# A minibinder against a PadR family regulator, one mutation at a time

The surface that this binder covered was largely helical: a stretch of leucines, valines, isoleucines and aromatic rings, with charged side chains and loops along its borders. It belonged to a PadR family transcriptional regulator from Glycomyces, and the binder lying across it was a three-helix protein of 94 residues. Every structure and every effect on binding described here was computed, so take them as reasonable guesses rather than measurements.

Here was the target: MSDIAFTVPELNLLLSLVHLHGAGDTHAFKTAFGYDKVESNMREPLVEKGLVTVDKTVRPFRYELTDAGWRAARPALTEPAQTGLSKRTARIIWAVLRDVATHMGRTGIELADVYAGQPVEEVEPETLGDRVLSAYRELCGERPDWVPLLALRKRLGGEDRSEVDKSLVELHAAREIELIPESNRGMLTDEDRDAAIWLGGEHRHLIRIGER

And here was the starting binder: SELEEFDLNFKIIVAFLYAIFYNLIQMGNLESAKFVLKQLKRILKAIKEDEEEEEEKGEESEELKLLKRQKRQLEYLIRKAKKILKEAEEAAKQ

This is the structural model for those sequences.
């Protein structure tokens, strides 16, 4: 097993099944990861190697890890899959998987033990407030700074303004953001004024994320 | 396409790592959970660096759009993970 590198599609199915505690179908894959099709190049090599079984008597097809599949999962993390991408993110992902697998081996943590309990509850969907914070981070760069609400609203242009305003008020009340007026009123355009939020008896034009 | 395959791979690996983090917290292994969270932060740093390089090219590419989405997704997961770890650490001090 350690001498056989998995392709990215093969590893995707293998890890999907590990995540699902050893068994799943395309409904489960769609819920967990957003894909609903298992291509033959994902499935057939793993079946041929005896790592996965497929029950084709039901629809959708049901996939299960074999004992050999479980045993192959941790070593698979230390053998980089070939990708056509040379980007830093792709290289770092593999380094991360390798370091996690190495750490587990060194500390005696088994994947089967990690996944022996009840299924992990899915992460809650991203809220509009979360999207506001993400938009701010895209505009701000590395260090927190004051960002015009006009720029924030342009990044959130597909969202309903009244809902964005409710989210801004909630985030402010929770101390997750700060909202202040622009002190240099001569710099405000009509668009900046239209983008302002009325809060605490004044128009506020700038947002910054609070540190927690 | 290669971008779609990479995006799926990213989604699966990030979900996989987050689940390991979460389960380590539930098992009481806070030190290993911290290690996994640090690894998620390494991925985020790499995304930010690749995003910066793509922005310097000055064109709105499909790669840049993908990097921005991956960054947003991972930032969200890391914020959730930090909160869980903080609560577990406070509980352990009692």
């Amino acid at each position: 097993m350690s001498d056989i590198a998995f392709t990215v599609p093969e590893l995707n199915l293998l890890l999907s099944l590990v995540h699902l505690h050893g068994a799943g179908d395309t409904h489960a894959f769609k819920t967990a990861f957003g894909y609903d099709k298992v291509e033959s190049n994902m499935r057939e090599p793993l079946v041929e190697k005896g790592l996965v079984t497929v029950d084709k008597t039901v629809r959708p097809f049901r996939y299960e890890l074999t004992d050999a599949g479980w045993r192959a999962a941790r070593p698979a993390l230390t053998e980089p899959a070939q990708t056509g991408l040379s980007k830093r993110t792709a290289r770092i992902i593999w380094a991360v998987l390798r370091d996690v697998a190495t750490h587990m081996g060194r500390t005696g943590i088994e994947l089967a033990d990690v996944y022996a309990g009840q299924p992990v509850e899915e992460v809650e969907p991203e809220t509009l407030g979360d999207r506001v914070l993400s938009a701010y981070r895209e505009l701000c760069g590395e260090r927190p700074d004051w960002v015009p609400l006009l720029a924030l609203r342009k990044r959130l242009g597909g969202e309903d303004r009244s809902e964005v305003d409710k989210s801004l008020v909630e985030l402010h009340a929770a101390r997750e953001i700060e909202l202040i007026p622009e002190s240099n009123r001569g710099m405000l355009t009509d668009e900046d004024r239209d983008a302002a939020i009325w809060l605490g008896g004044e128009h506020r034009h700038l947002i910054r994320i609070g540190e927690r | 396409s290669e971008l779609e395959e990479f995006d799926l791979n990213f989604k699966i690996i990030v979900a996989f790592l987050y689940a390991i983090f979460y389960n380590l917290i539930q098992m009481g292994n806070l030190e290993s959970a911290k290690f996994v969270l640090k690894q998620l932060k390494r991925i985020l740093k790499a995304i930010k660096e690749d995003e910066e390089e793509e922005e310097e090219k000055g064109e709105e590419s499909e790669e840049l759009k993908l990097l921005k989405r991956q960054k947003r997704q991972l930032e969200y997961l890391i914020r959730k993970a930090k909160k869980i770890l903080k609560e577990a650490e406070e509980a352990a001090k009692q």

The binder's first helix lay along the hydrophobic stretch. Its second ran beside the target helix that carried Arg88, Val96 and His103, and its third reached the target loop around Val123. Each step made one mutation in the incumbent, meaning the best design so far, and was judged against it.

## Leu17Gln

We began in the first helix with Leu17Gln, and predicted binding was on par with the incumbent's. The leucine had rested against the target's Val96, Leu97 and Val100, and glutamine reached the same residues. Its methylene groups could presumably stand in for leucine's hydrocarbon, despite the polar tip. The starting design stayed in place.

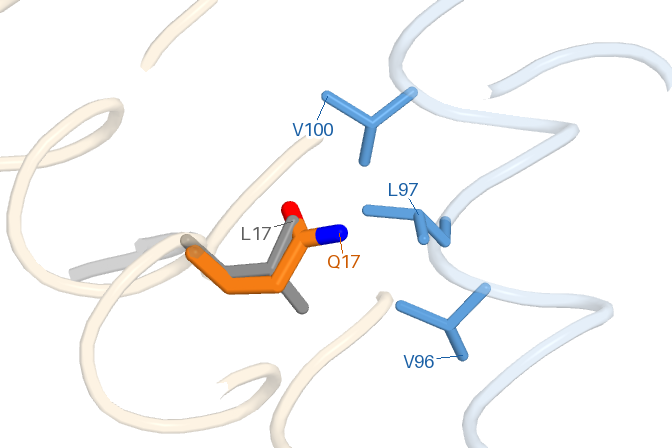
Leu17Gln beside target Val96, Leu97 and Val100, with the old side chain in gray, the new one in orange and the target's residues in blue. Only one of the repeated predictions is pictured each time, with dashes for its possible hydrogen bonds; the description keeps to bonds found in a majority of the models.

## Lys68Gln

Next came Lys68Gln, in the third helix, and modelled binding held steady. Neither lysine nor glutamine made lasting contact with the target, which probably explained why the positive charge was dispensable. The mutation was not kept.

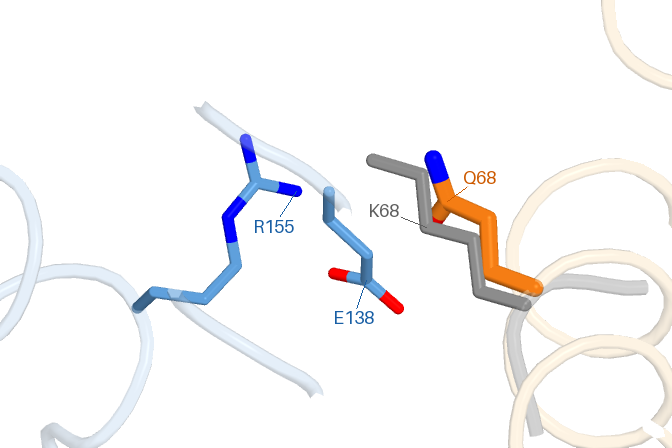
Lys68Gln, shown with target Glu138 and Arg155.

## Lys68Arg

Against the target, the Lys68Arg form was predicted to perform on a par with the incumbent. Arginine preserved the charge and offered more hydrogen-bond donors, yet it too found no regular partner on the target. Lysine remained.

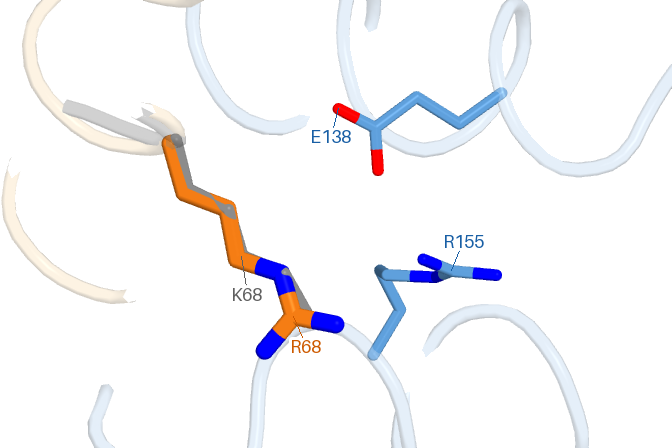
Lys68Arg, shown with target Glu138 and Arg155.

## Asn9Phe

Back in the first helix, Asn9Phe gave a binder predicted to be tighter than the incumbent. Asparagine had touched the target's Val8 and made a hydrogen bond to its Asn12. Phenylalanine gave up that bond, stayed against Val8, and extended to the target's Ile93 and Trp94.

The likely lesson was that a small polar residue had been sitting beside a hydrophobic patch, and covering that patch with a ring was worth more than the hydrogen bond. Neighbouring contacts shifted too: binder Leu8 now met target Asn12, while binder Leu17 lost touch with target Val96. This design became the incumbent.

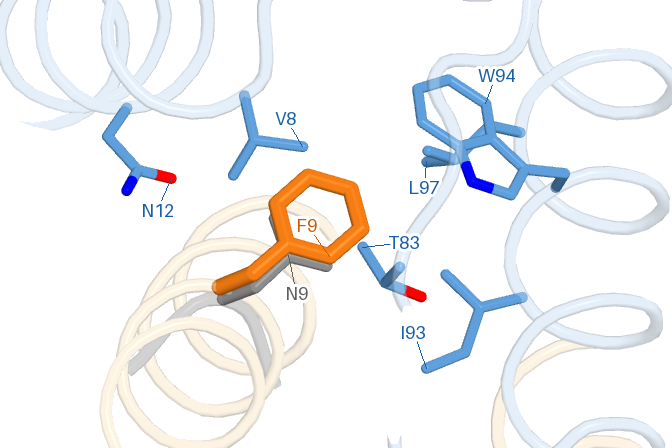
Asn9Phe among target Val8, Asn12, Thr83, Ile93, Trp94 and Leu97.

## Glu53His

The next step tried Glu53His, in the second helix, and computed binding stayed about level. Glutamate had formed a salt bridge with the target's Arg88, whereas histidine had no persistent contact. The binder's Glu49 and Asp50 also paired with that arginine, so the lost bridge may have been redundant. The incumbent kept its glutamate.

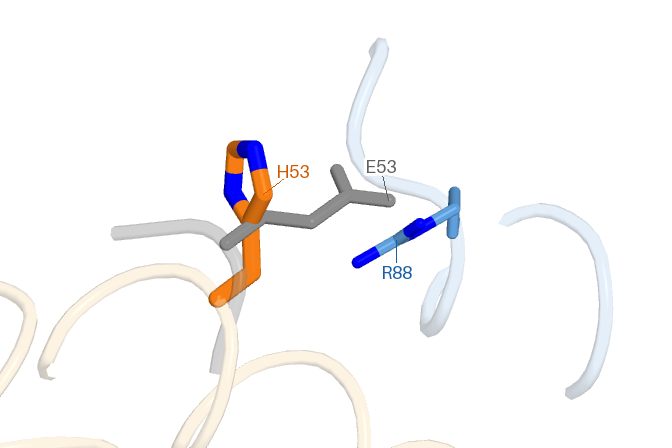
Glu53His, shown with target Arg88.

## Ser32Thr

The Ser32Thr form, altered earlier in the second helix, performed much like the incumbent in the prediction. Serine had been hydrogen-bonded to the target's His103. Threonine lost the bond but still leaned on that histidine and, being a methyl group larger, also touched target Ile109. The exchange seemed an even one, and serine stayed.

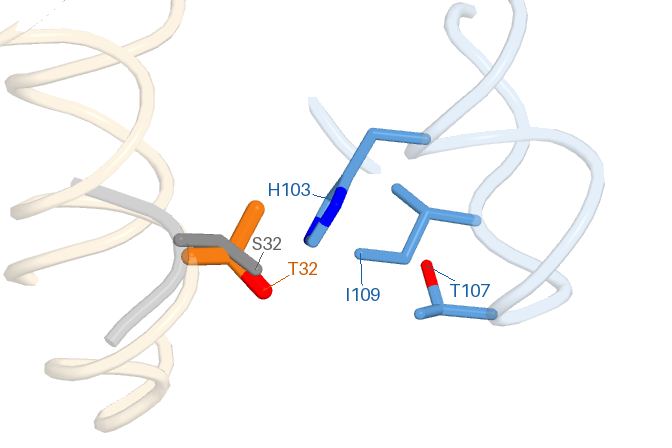
Ser32Thr, shown with target His103, Thr107 and Ile109.

## Leu17Ala

With Leu17Ala, in the first helix, the binder was predicted to be far looser than the incumbent. Leucine had by now been resting on the target's Val100, and the much shorter alanine made no lasting contact with the target.

Remember that glutamine had been tolerated here, albeit in the starting design. Together, the two results suggested that this position needed bulk more than strict hydrophobicity. Alanine may have left a cavity at the interface or weakened the packing between the binder's own helices. Leucine was retained.

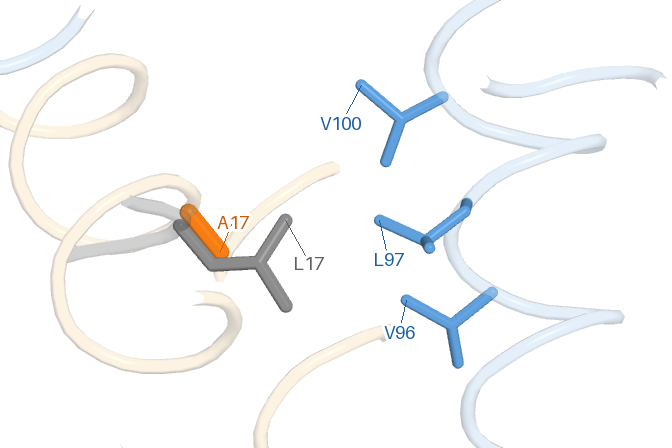
Leu17Ala beside target Val96, Leu97 and Val100.

## Arg72Asn

Then came Arg72Asn, in the third helix, and modelled binding hardly moved. Arginine had been in a mixed setting, making a salt bridge with the target's Glu126 while lying against the target's like-charged Arg131. Asparagine touched only Arg131. Removing an attraction and a repulsion together plausibly cancelled out, and the incumbent stood.

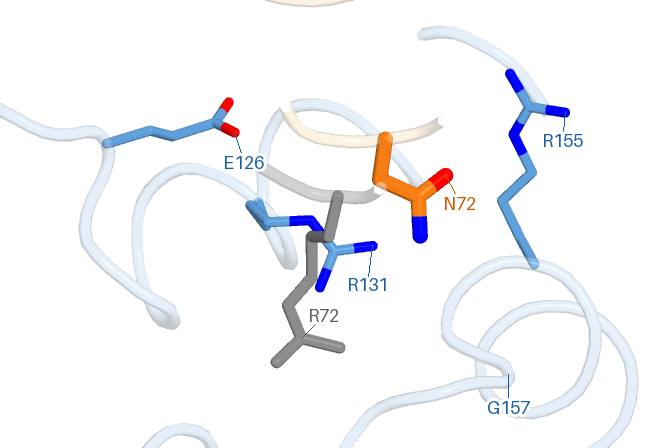
Arg72Asn, shown with target Glu126, Arg131, Arg155 and Gly157.

## Ala19Ser

Against the target, the Ala19Ser form was predicted to perform better than the incumbent. Alanine, in the first helix, had simply rested on the target's Tyr115. Serine kept that contact, reached the target's His19, and formed hydrogen bonds with both. Next door, binder Ile20 gained a backbone hydrogen bond to the same tyrosine.

Histidine and tyrosine both carry polar groups on their rings, and a hydroxyl could apparently satisfy them while adding very little volume. Binder Leu17 lost its contact with target Val100 in this design, a hint that this contact alone had not explained the cost of Leu17Ala. Ser19 joined Phe9 in the new incumbent.

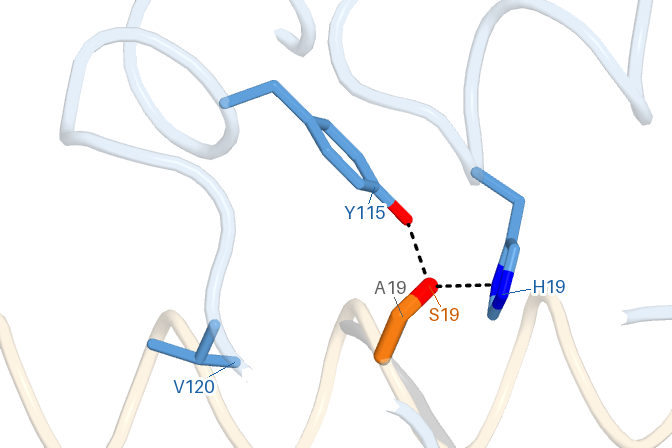
Ala19Ser, shown with target His19, Tyr115 and Val120.

## Asn23Gly

One helical turn along, Asn23Gly left predicted binding on par with the incumbent's. Asparagine had lain against the target's Val114 and hydrogen-bonded to its backbone, while glycine only grazed that residue. New contacts elsewhere, including binder Tyr18 with target Val120 and binder Gln26 with target Gly117, may have compensated. The mutation was not carried forward.

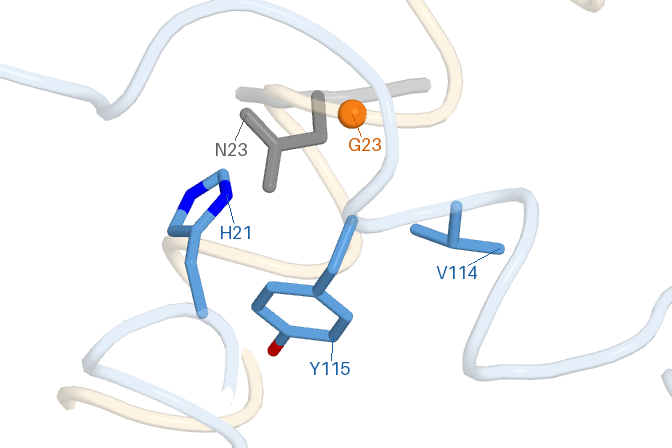
Asn23Gly, shown with target His21, Val114 and Tyr115.

## Gln73Asn

The following step tried Gln73Asn, in the third helix, and binding held steady in the model. Glutamine had no stable contact with the target, and the shorter amide merely brushed the target's Glu126. Little had changed at the interface, and glutamine stayed.

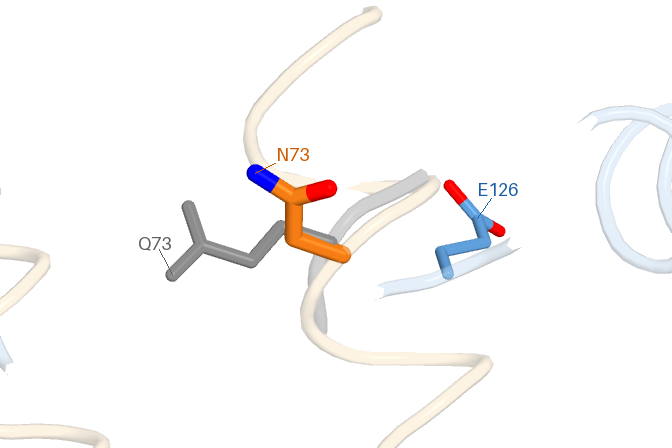
Gln73Asn, shown with target Glu126.

## Ile47Val

The Ile47Val form was computed to do about as well as the incumbent. Isoleucine, in the second helix, had only skimmed the target's Thr89. Valine, though smaller, settled against it, and binder Phe10 picked up target Thr89 and Ile93. These added contacts brought no evident benefit, so the two branched side chains seemed interchangeable. Isoleucine was kept.

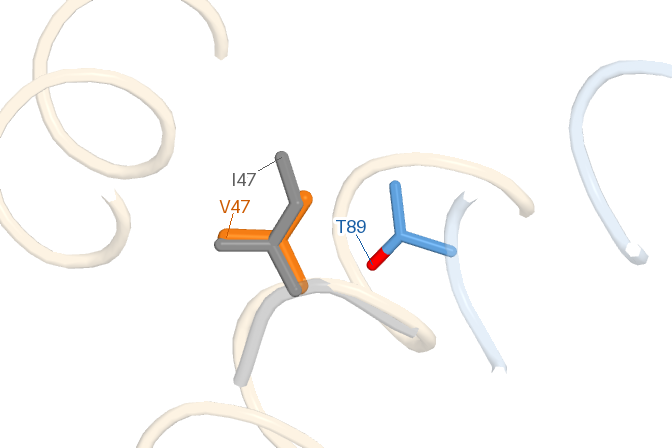
Ile47Val beside target Thr89.

## Ile12Val

The same substitution in the first helix, Ile12Val, gave a binder expected to be about as tight as the incumbent. Isoleucine had nestled among the target's Asn12, Leu15, Phe33 and Tyr35, and valine kept all but the tyrosine. Enough of the hydrophobic packing presumably survived the loss of one carbon. The incumbent was unchanged.

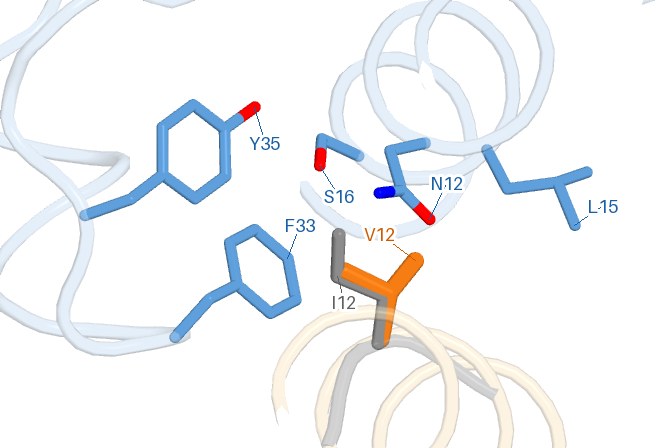
Ile12Val among target Asn12, Leu15, Ser16, Phe33 and Tyr35.

## Arg42Gln

When Arg42Gln was tried in the second helix, predicted binding stayed about where it was. Arginine had lain across the target's Val96 and formed a salt bridge with its Asp99. Glutamine lost the bridge and made only glancing contact with target Ile92 and Val96. Ion pairs open to water often contribute little, and that may have applied here. Arginine remained.

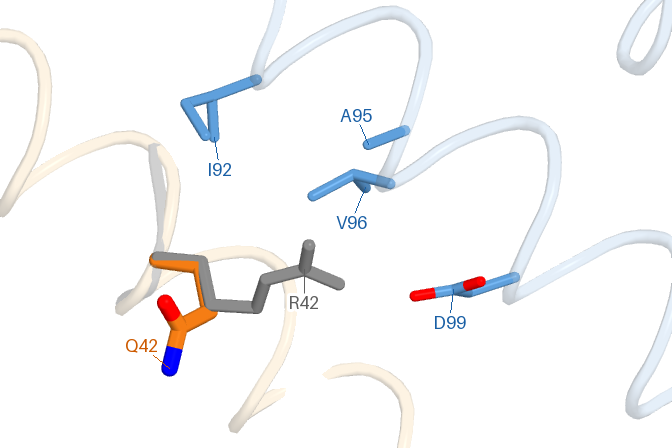
Arg42Gln, shown with target Ile92, Ala95, Val96 and Asp99.

## Glu53Met

Against the target, the Glu53Met form was modelled as roughly equal to the incumbent. Like histidine before it, methionine gave up the salt bridge to target Arg88 and found no lasting contact of its own. Other second-helix contacts rearranged around the target's Arg88 and Thr89. Two quite different replacements now suggested that this bridge was optional, but neither displaced glutamate.

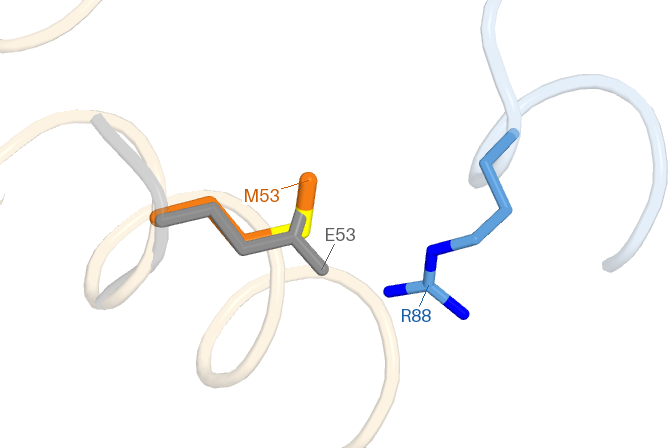
Glu53Met, shown with target Arg88.

## Asn9Phe and Ala19Ser together

The best design overall carried Asn9Phe and Ala19Ser. It was predicted to bind far better than the starting design, and its interface was modelled with confidence.

Its sequence was: SELEEFDLFFKIIVAFLYSIFYNLIQMGNLESAKFVLKQLKRILKAIKEDEEEEEEKGEESEELKLLKRQKRQLEYLIRKAKKILKEAEEAAKQ

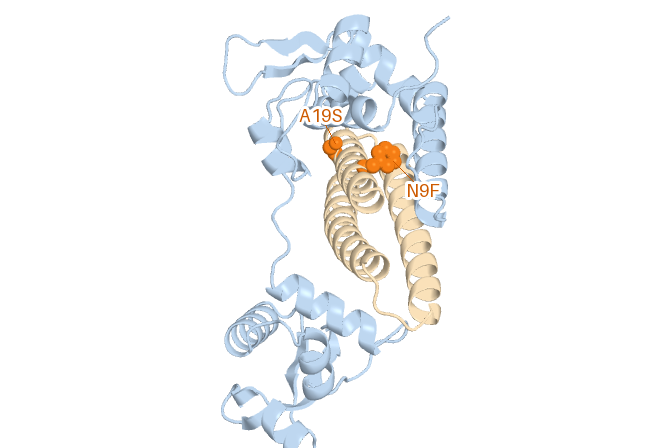
The whole final complex, with the target in pale blue, the binder in pale orange, and the side chains from Asn9Phe and Ala19Ser as orange spheres.

So what did this target want from a binder? The predictions favored a first helix whose chemistry matched the surface locally. That meant a large hydrophobic ring at binder position 9, against target Val8, Ile93 and Trp94, and a small hydroxyl at position 19, within reach of target His19 and Tyr115. Position 17 called for a side chain about the size of leucine or glutamine, while position 12 accepted either isoleucine or valine. Binder Phe6, Ile13, Phe16, Ile20, Phe35, Ile43, Asp50 and Tyr76 supplied much of the remaining modelled interface, although no mutation tested them.

The predictions were largely indifferent to the changes at binder positions 68 and 73, which scarcely met the target, and to losing a single salt bridge at 42, 53 or 72. What they argued strongly against was cutting position 17 down to alanine. They favored keeping that bulk, covering the hydrophobic patch, and placing a polar group where the target had partners ready for it.